# Minibinder design against a clostridial acyl carrier-related protein

The target is a peptide maturation system acyl carrier-related protein from Clostridium, possibly a single domain of it.

Target sequence: MKDKKIIREKLLDILSNKYKRNIDKKENIWDLNLLGKAIRMEPSDLLCFFFDIEKQFNITISEEDIVKGKIKTVNTITEVIYKQCI

Starting binder, 72 residues: MKRKKRRFFFLSKLAGASPKKIRRFLLLLLNNSDDEEYAKAAREVLKEIAEVLKNSPDKSFRAIAEFFERFL

Backbone model:
């Protein structure tokens, strides 16, 4: 249940359903920068996604994780969530 | 006209969030793009948020606005 695989699949589900990206069709999706050219989330979408993550996983993402660049890819976000969902 | 008025409306919804939550999002905008075009767009959103916060009656929000305006 608190499996990294499940977390990643839930993140992809949120991204594809709410933000309508073809994110599940891209190779190497797990390490693509969500804010980079391959995905191009708008800043407003990133804010919504940030709130969705905190709400759905019932967590608070720390400032430390943000400034260290941990909210960048599906994989790095999964690690942040996993650490807090023990 | 500027159809992106919904960014301002969206940012108004942010005003219901705690100062700490808004601060964390502004840090996210500052720190997470290798793409120059995206960095410019994020700075525009940050500026819009800061202008809204600058006019808040709450000193915590005004302090956040003043801090982040240094990076604009």
């Amino acid at each position: 249940m608190k499996d990294k695989k499940i977390i990643r699949e839930k993140l992809l589900d949120i991204l594809s359903n709410k933000y309508k990206r073809n994110i599940d069709k891209k190779e190497n999706i797990w390490d693509l920068n969500l804010l980079g050219k391959a995905i191009r989330m708008e800043p407003s979408d990133l804010l919504c996604f940030f709130f969705d993550i905190e709400k759905q996983f019932n967590i608070t993402i720390s400032e430390e994780d943000i400034v260290k660049g941990k909210i960048k890819t599906v994989n790095t976000i999964t690690e942040v969530i996993y650490k807090q969902c023990i | 006209m500027k159809r992106k008025k919904r960014r301002f409306f969206f940012l108004s919804k942010l005003a219901g969030a705690s100062p700490k939550k808004i601060r964390r999002f502004l840090l996210l905008l500052l720190n997470n793009s290798d793409d120059e075009e995206y960095a410019k767009a994020a700075r525009e959103v940050l500026k819009e948020i800061a202008e809204v916060l600058k006019n808040s009656p709450d000193k915590s929000f005004r302090a956040i606005a003043e801090f982040f305006e240094r990076f604009l």

All structures and outcomes here are model predictions, not experimental results.

## 1. Phe10Tyr

Phe10, in the binder's first helix, rests against target Ser44 and Leu47. The variant scores about level with the starting design and is not kept. Tyr10 still meets Ser44 but loses Leu47, and its hydroxyl appears to add nothing useful.

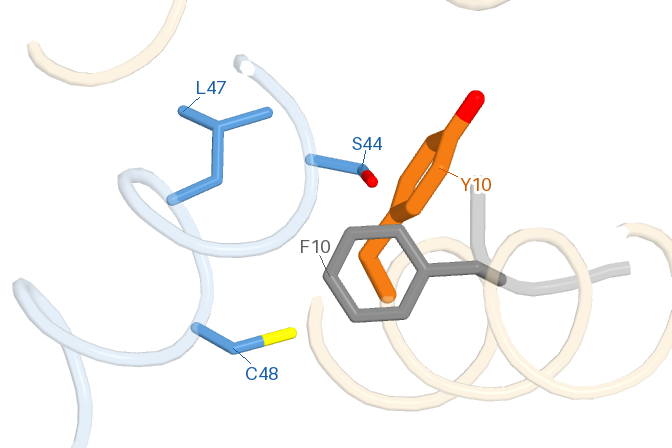
Phe10Tyr near target Ser44, Leu47 and Cys48, with the old side chain in gray, the new one in orange and target residues in blue. Dashes in these pictures mark polar contacts in a single prediction; some don't hold up in repeat predictions, and the text doesn't count them.

## 2. Phe25Ile/Asp35Tyr

Phe25, in the binder's second helix, lies against target Leu47, while Asp35, in the following loop, only grazes target Leu35, Gly36 and Lys37. This pair is predicted to bind worse than the start. The model cannot place it reliably, so the cause is open: branched isoleucine or bulky tyrosine could each fit poorly.

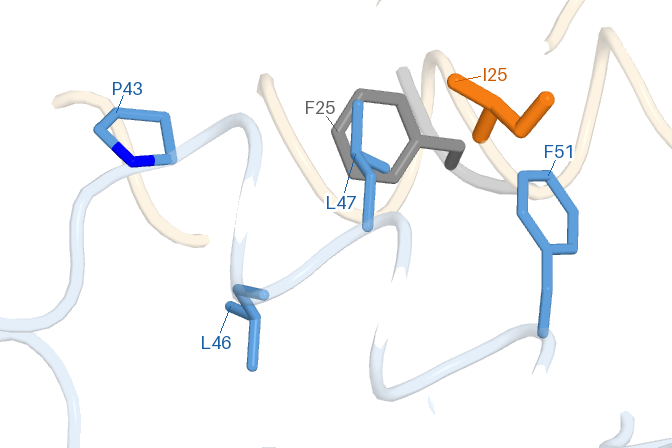
Phe25Ile with target Pro43, Leu46, Leu47 and Phe51.

## 3. Leu28Pro/Leu29Val/Glu37Asp

Binder Leu28 sits in a hydrophobic patch of target Leu46, Phe50, Ile66 and Ile71. Binder Leu29 brushes target Pro43, and Glu37 has no steady partner. The result is a predicted loss, with no dependable binding geometry. Proline is the likeliest cause, since it both disrupts a helix and withdraws a well-buried side chain.

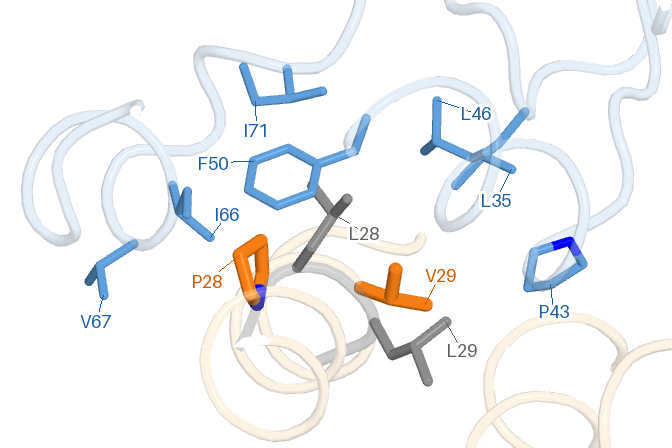
Leu28Pro/Leu29Val with target Pro43, Leu46, Phe50, Ile66 and Ile71.

## 4. Arg23Tyr/Val45Gln

Binder Arg23 forms a salt bridge with target Glu63, and Val45, in the third helix, just reaches target Pro43. The variant scores below the starting design. Its placement is uncertain, so the two effects cannot be separated, though polar glutamine may be a poor neighbor for the proline ring.

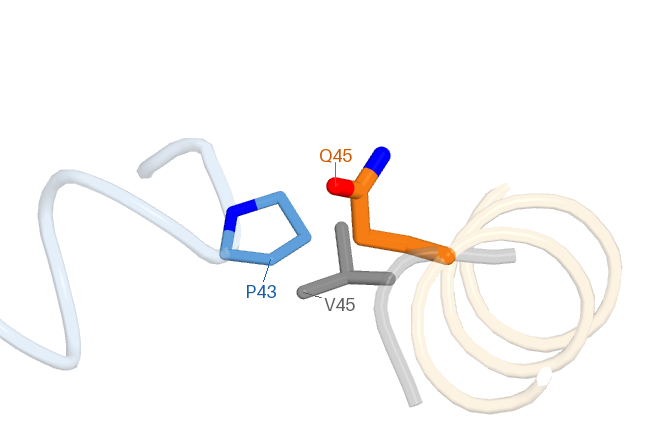
Val45Gln beside target Pro43, with the variant laid onto the earlier design's pose.

## 5. Leu27Gln/Leu28Lys/Glu37Gln

Binder Leu27 touches target Glu63 and Val67, Leu28 fills the hydrophobic patch, and Glu37 makes no lasting contact. The variant is expected to be a weaker binder than the start. No convincing complex emerges, plausibly because both leucines turn polar and lysine would bring a charge into a nonpolar site.

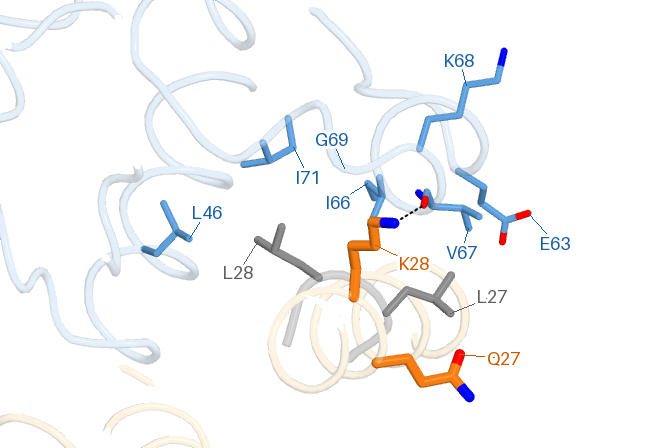
Leu27Gln/Leu28Lys with target Leu46, Glu63, Ile66, Val67 and Ile71.

## 6. Leu27Asn/Tyr38Asp

Binder Leu27 leans on target Glu63 and Val67, and Tyr38, in the third helix, covers target Leu35 and Pro43. Predicted binding is worse than for the start, and the docking is unreliable. Asparagine offers Val67 little nonpolar surface, and short, charged aspartate may suit Leu35 poorly.

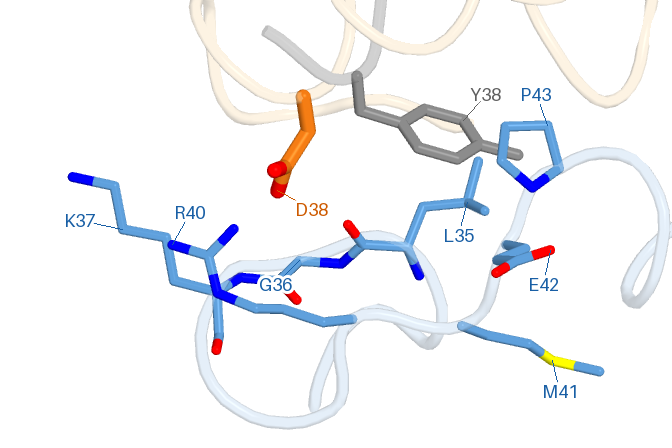
Tyr38Asp with target Leu35, Met41, Glu42 and Pro43.

## 7. Leu14Phe/Arg23Gln/Arg24Leu

Binder Leu14 has no steady target contact, and Arg23 pairs with target Glu63. Binder Arg24 lies along target Phe50, Glu63 and Ile66, forms a salt bridge with Glu54 and hydrogen-bonds to the Ile61 backbone. The variant scores below the start and has no well-defined placement. Losing Arg24 probably matters most, as leucine can make neither polar interaction.

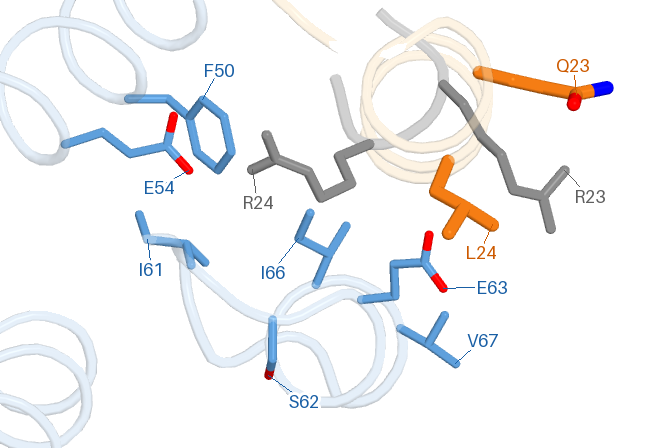
Arg23Gln/Arg24Leu with target Phe50, Glu54, Ile61, Glu63 and Ile66.

## 8. Lys13Arg/Phe25Gly/Tyr38Gln

Binder Lys13, in the first helix, holds no steady contact. Phe25 meets target Leu47, and Tyr38 meets target Leu35 and Pro43. The variant scores far above the start and becomes the best design so far, with all three substitutions carried forward.

Arg13 forms a salt bridge with target Asp52, despite approaching the like charge of target Lys18. Gln38 keeps contact with Leu35 and hydrogen-bonds to the target backbone at Leu35 and Met41. Gly25 only skims Leu47 and Phe50, and binder Ala41 now reaches Pro43. New polar anchors and reduced bulk may together seat the helices better, but no single substitution can be credited.

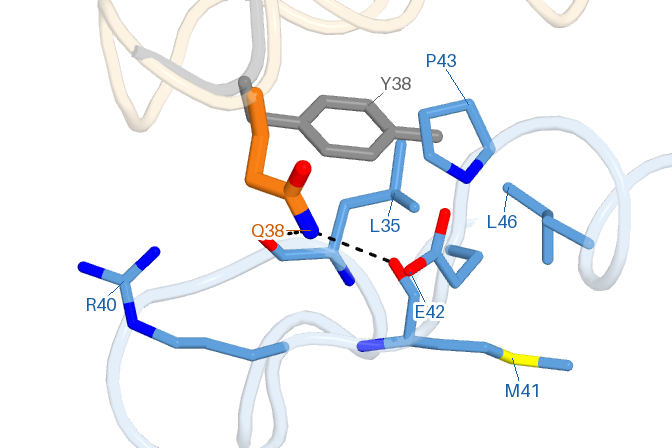
Tyr38Gln with target Leu35, Met41, Pro43 and Leu46.

## 9. Arg23Trp/Leu28Met/Ala41Phe

Binder Arg23 pairs with target Glu63, Leu28 occupies the hydrophobic patch, now including Leu47, and Ala41 touches target Pro43. The variant is predicted to bind worse than the best design so far. Trp23 hydrogen-bonds to Glu63 in place of the salt bridge, Met28 keeps the patch except Ile66, and Phe41 stays on Pro43. These contacts do not clearly explain the loss, though the added bulk may be hard to accommodate.

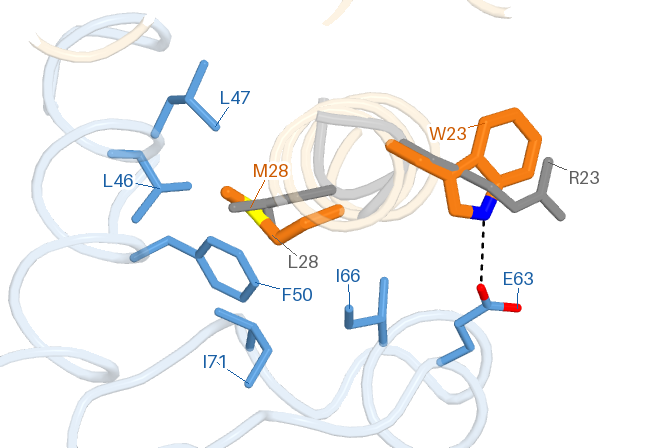
Arg23Trp/Leu28Met with target Leu46, Leu47, Phe50, Glu63 and Ile71.

## 10. Asn31Val

Asn31, in the binder loop after the second helix, sits at the fringe of target Ile66 and Val67. The variant scores about the same as the best design so far, so asparagine stays. Val31 settles against Ile66, but this nonpolar contact seems too peripheral to matter.

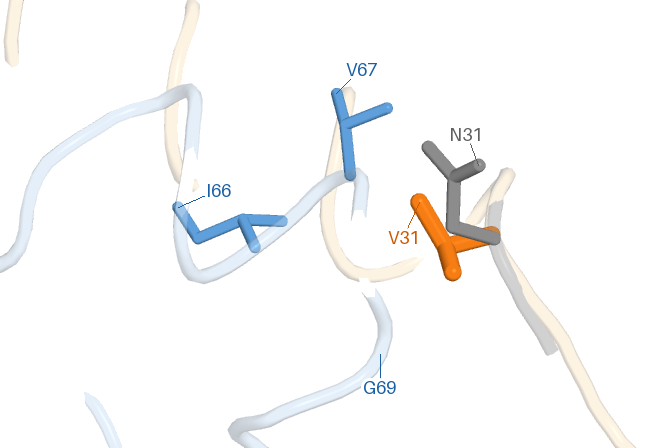
Asn31Val with target Ile66, Val67 and Gly69.

## 11. Phe10Ala

Binder Phe10 now contacts target Leu47 and Cys48. Predicted binding is essentially unchanged, and the substitution is dropped. Ala10 only brushes Ser44 and Cys48. Together with the tyrosine result, this suggests that the ring contributes little.

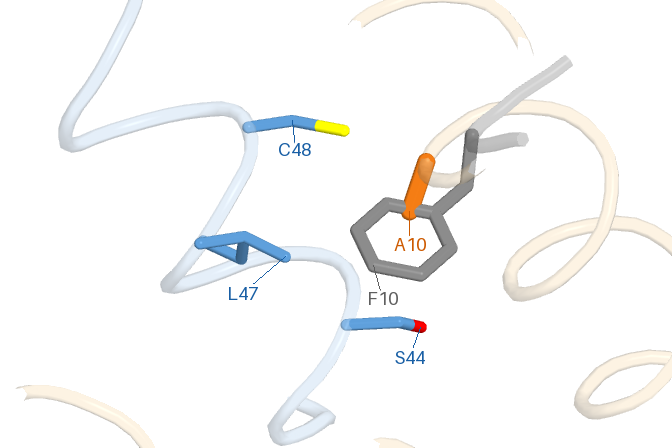
Phe10Ala with target Ser44, Leu47 and Cys48.

## 12. Asn32Ser

Asn32, in the binder loop, hydrogen-bonds to target Asn33 and touches target Leu35. The variant is a predicted gain and takes over as the best design so far. Ser32 bonds to Asn33 through its backbone and gives up Leu35. Binder Arg13 gains target Cys48 and Val45 gains Pro43, while other contacts lapse, including those from Leu28 to Ile66 and Gln38 to Met41. The smaller side chain may let the binder settle more comfortably.

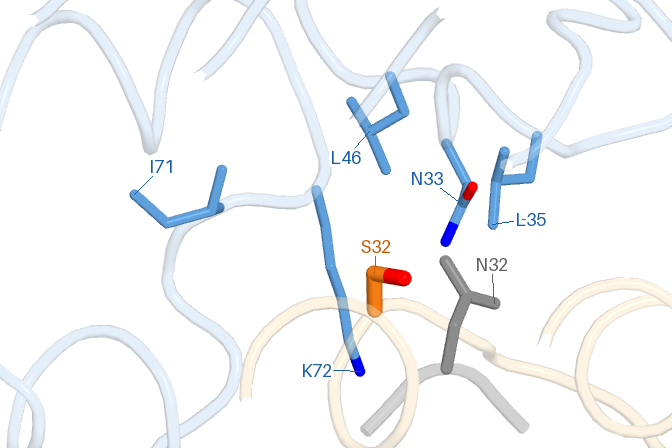
Asn32Ser with target Asn33, Leu35, Ile71 and Lys72.

## 13. Leu28Ile

Binder Leu28 is surrounded by target Leu46, Leu47, Phe50 and Ile71. The variant scores on a par with the best design so far, and leucine is retained. Ile28 trades Leu47 for Ile66, suggesting that the patch accepts either aliphatic side chain of this size.

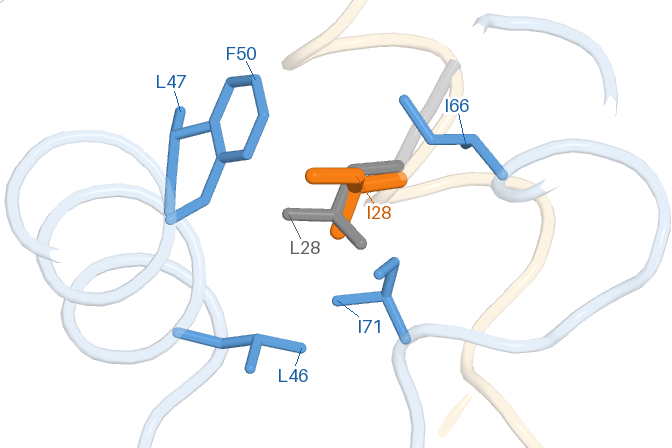
Leu28Ile with target Leu46, Leu47, Phe50, Ile66 and Ile71.

## 14. Leu29Phe/Ser33Ala/Val45Pro

Binder Leu29 contacts target Pro43, and Val45 contacts Pro43 and Ser44. Ser33, in the binder loop, lightly touches target Asn33, Leu35 and Lys72. The variant is expected to be a weaker binder than the best design so far. Phe29 adds Leu47 and Ala33 remains marginal, but Pro45 loses Ser44 and hardly reaches Pro43. A proline within the third helix is the most plausible cause.

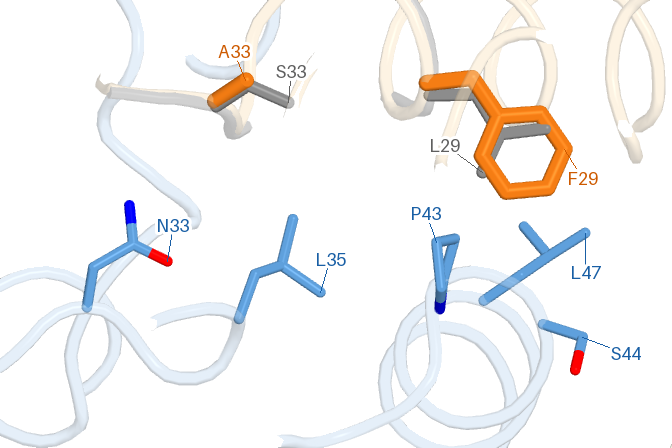
Leu29Phe/Ser33Ala with target Asn33, Leu35, Pro43 and Leu47.

## 15. Leu27Met/Gln38Arg

Binder Leu27 rests on target Glu63, and Gln38 on target Leu35. The pair scores below the best design so far. Met27 only grazes Ile66 and Val67, and binder Leu28 loses Leu47. Arg38 hydrogen-bonds to the Leu35 and Met41 backbone but comes close to target Arg40. Charge repulsion and looser packing may outweigh those bonds.

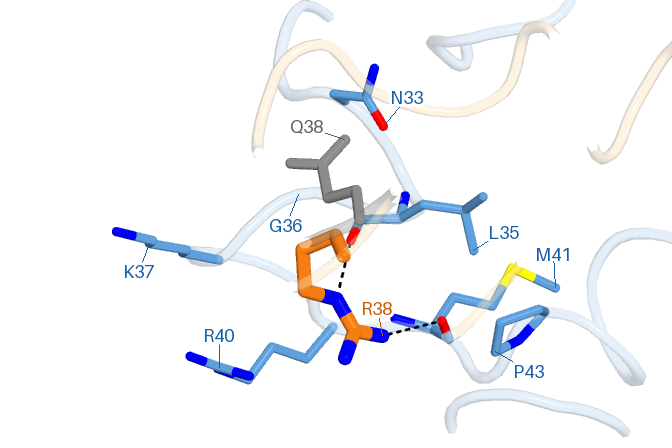
Gln38Arg with target Leu35, Gly36, Arg40 and Met41.

## 16. Arg23His/Ser33Ala

Binder Arg23 holds its salt bridge to target Glu63, and Ser33 lies at the edge of target Asn33, Leu35 and Lys72. The variant is predicted to bind better than the best design so far, and both substitutions are kept. His23 hydrogen-bonds to Glu63, Ala33 stays peripheral, and binder Asp34 gains packing against Lys72. The salt bridge at position 23 thus looks dispensable. Ser33Ala also appeared in a losing variant, and neither substitution is tested alone, so the source of the gain is unclear.

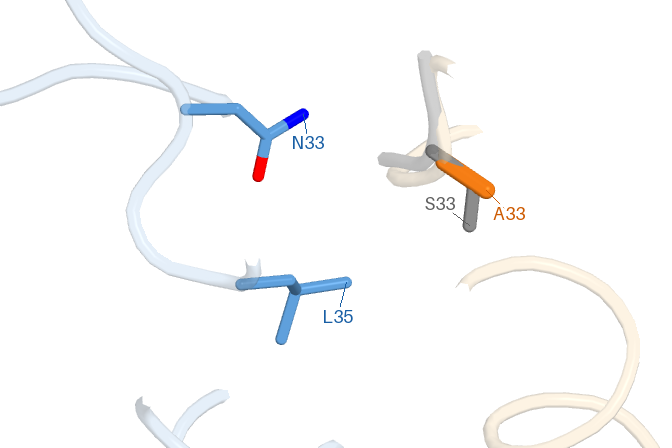
Ser33Ala with target Asn33 and Leu35.

## The final design and what the target favors

Variant 16 is the best overall. It carries Lys13Arg/Arg23His/Phe25Gly/Asn32Ser/Ser33Ala/Tyr38Gln, scores far above the start and has a confidently predicted interface.

Final sequence: MKRKKRRFFFLSRLAGASPKKIHRGLLLLLNSADDEEQAKAAREVLKEIAEVLKNSPDKSFRAIAEFFERFL

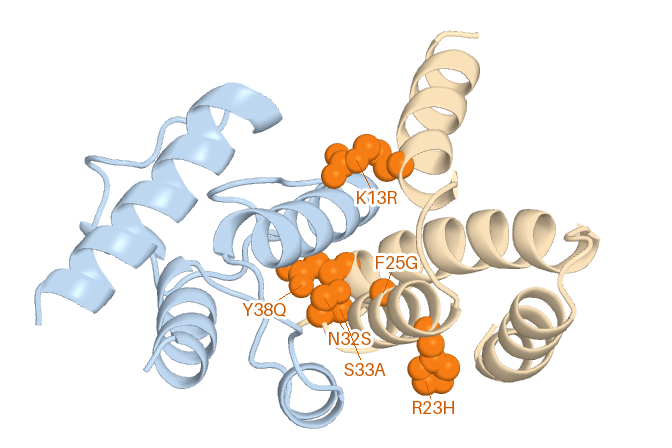
The whole final complex, with the target in pale blue, the binder in pale orange and side chains that differ from the start as orange spheres.

The predictions favor an interface centered on the binder's second helix. Position 28 suits leucine or isoleucine in the target patch around Leu46, Phe50 and Ile71. Arg24 combines packing on Phe50 and Ile66 with polar bonds to Glu54 and the Ile61 backbone. Leucine at 27 is worth keeping, although its replacements were only tried in combination.

Around this core, the favored design matches the target's polar groups: binder Arg13 with Asp52, His23 with Glu63, Arg6 with Glu42 and Asp34 with Lys72. Binder Leu29, Ala41, Ala42 and Val45 enclose target Pro43 with small or aliphatic side chains, and neutral Gln38 lies on target Leu35. Serine is preferred to asparagine at binder position 32, glycine is accepted at 25, and positions 10 and 31 appear tolerant.

The losing variants all combine substitutions, so their warnings are inferences. They argue against proline within the helices, charge at binder positions 28 or 38, removal of Arg24, and large aromatic or polar residues facing target Pro43.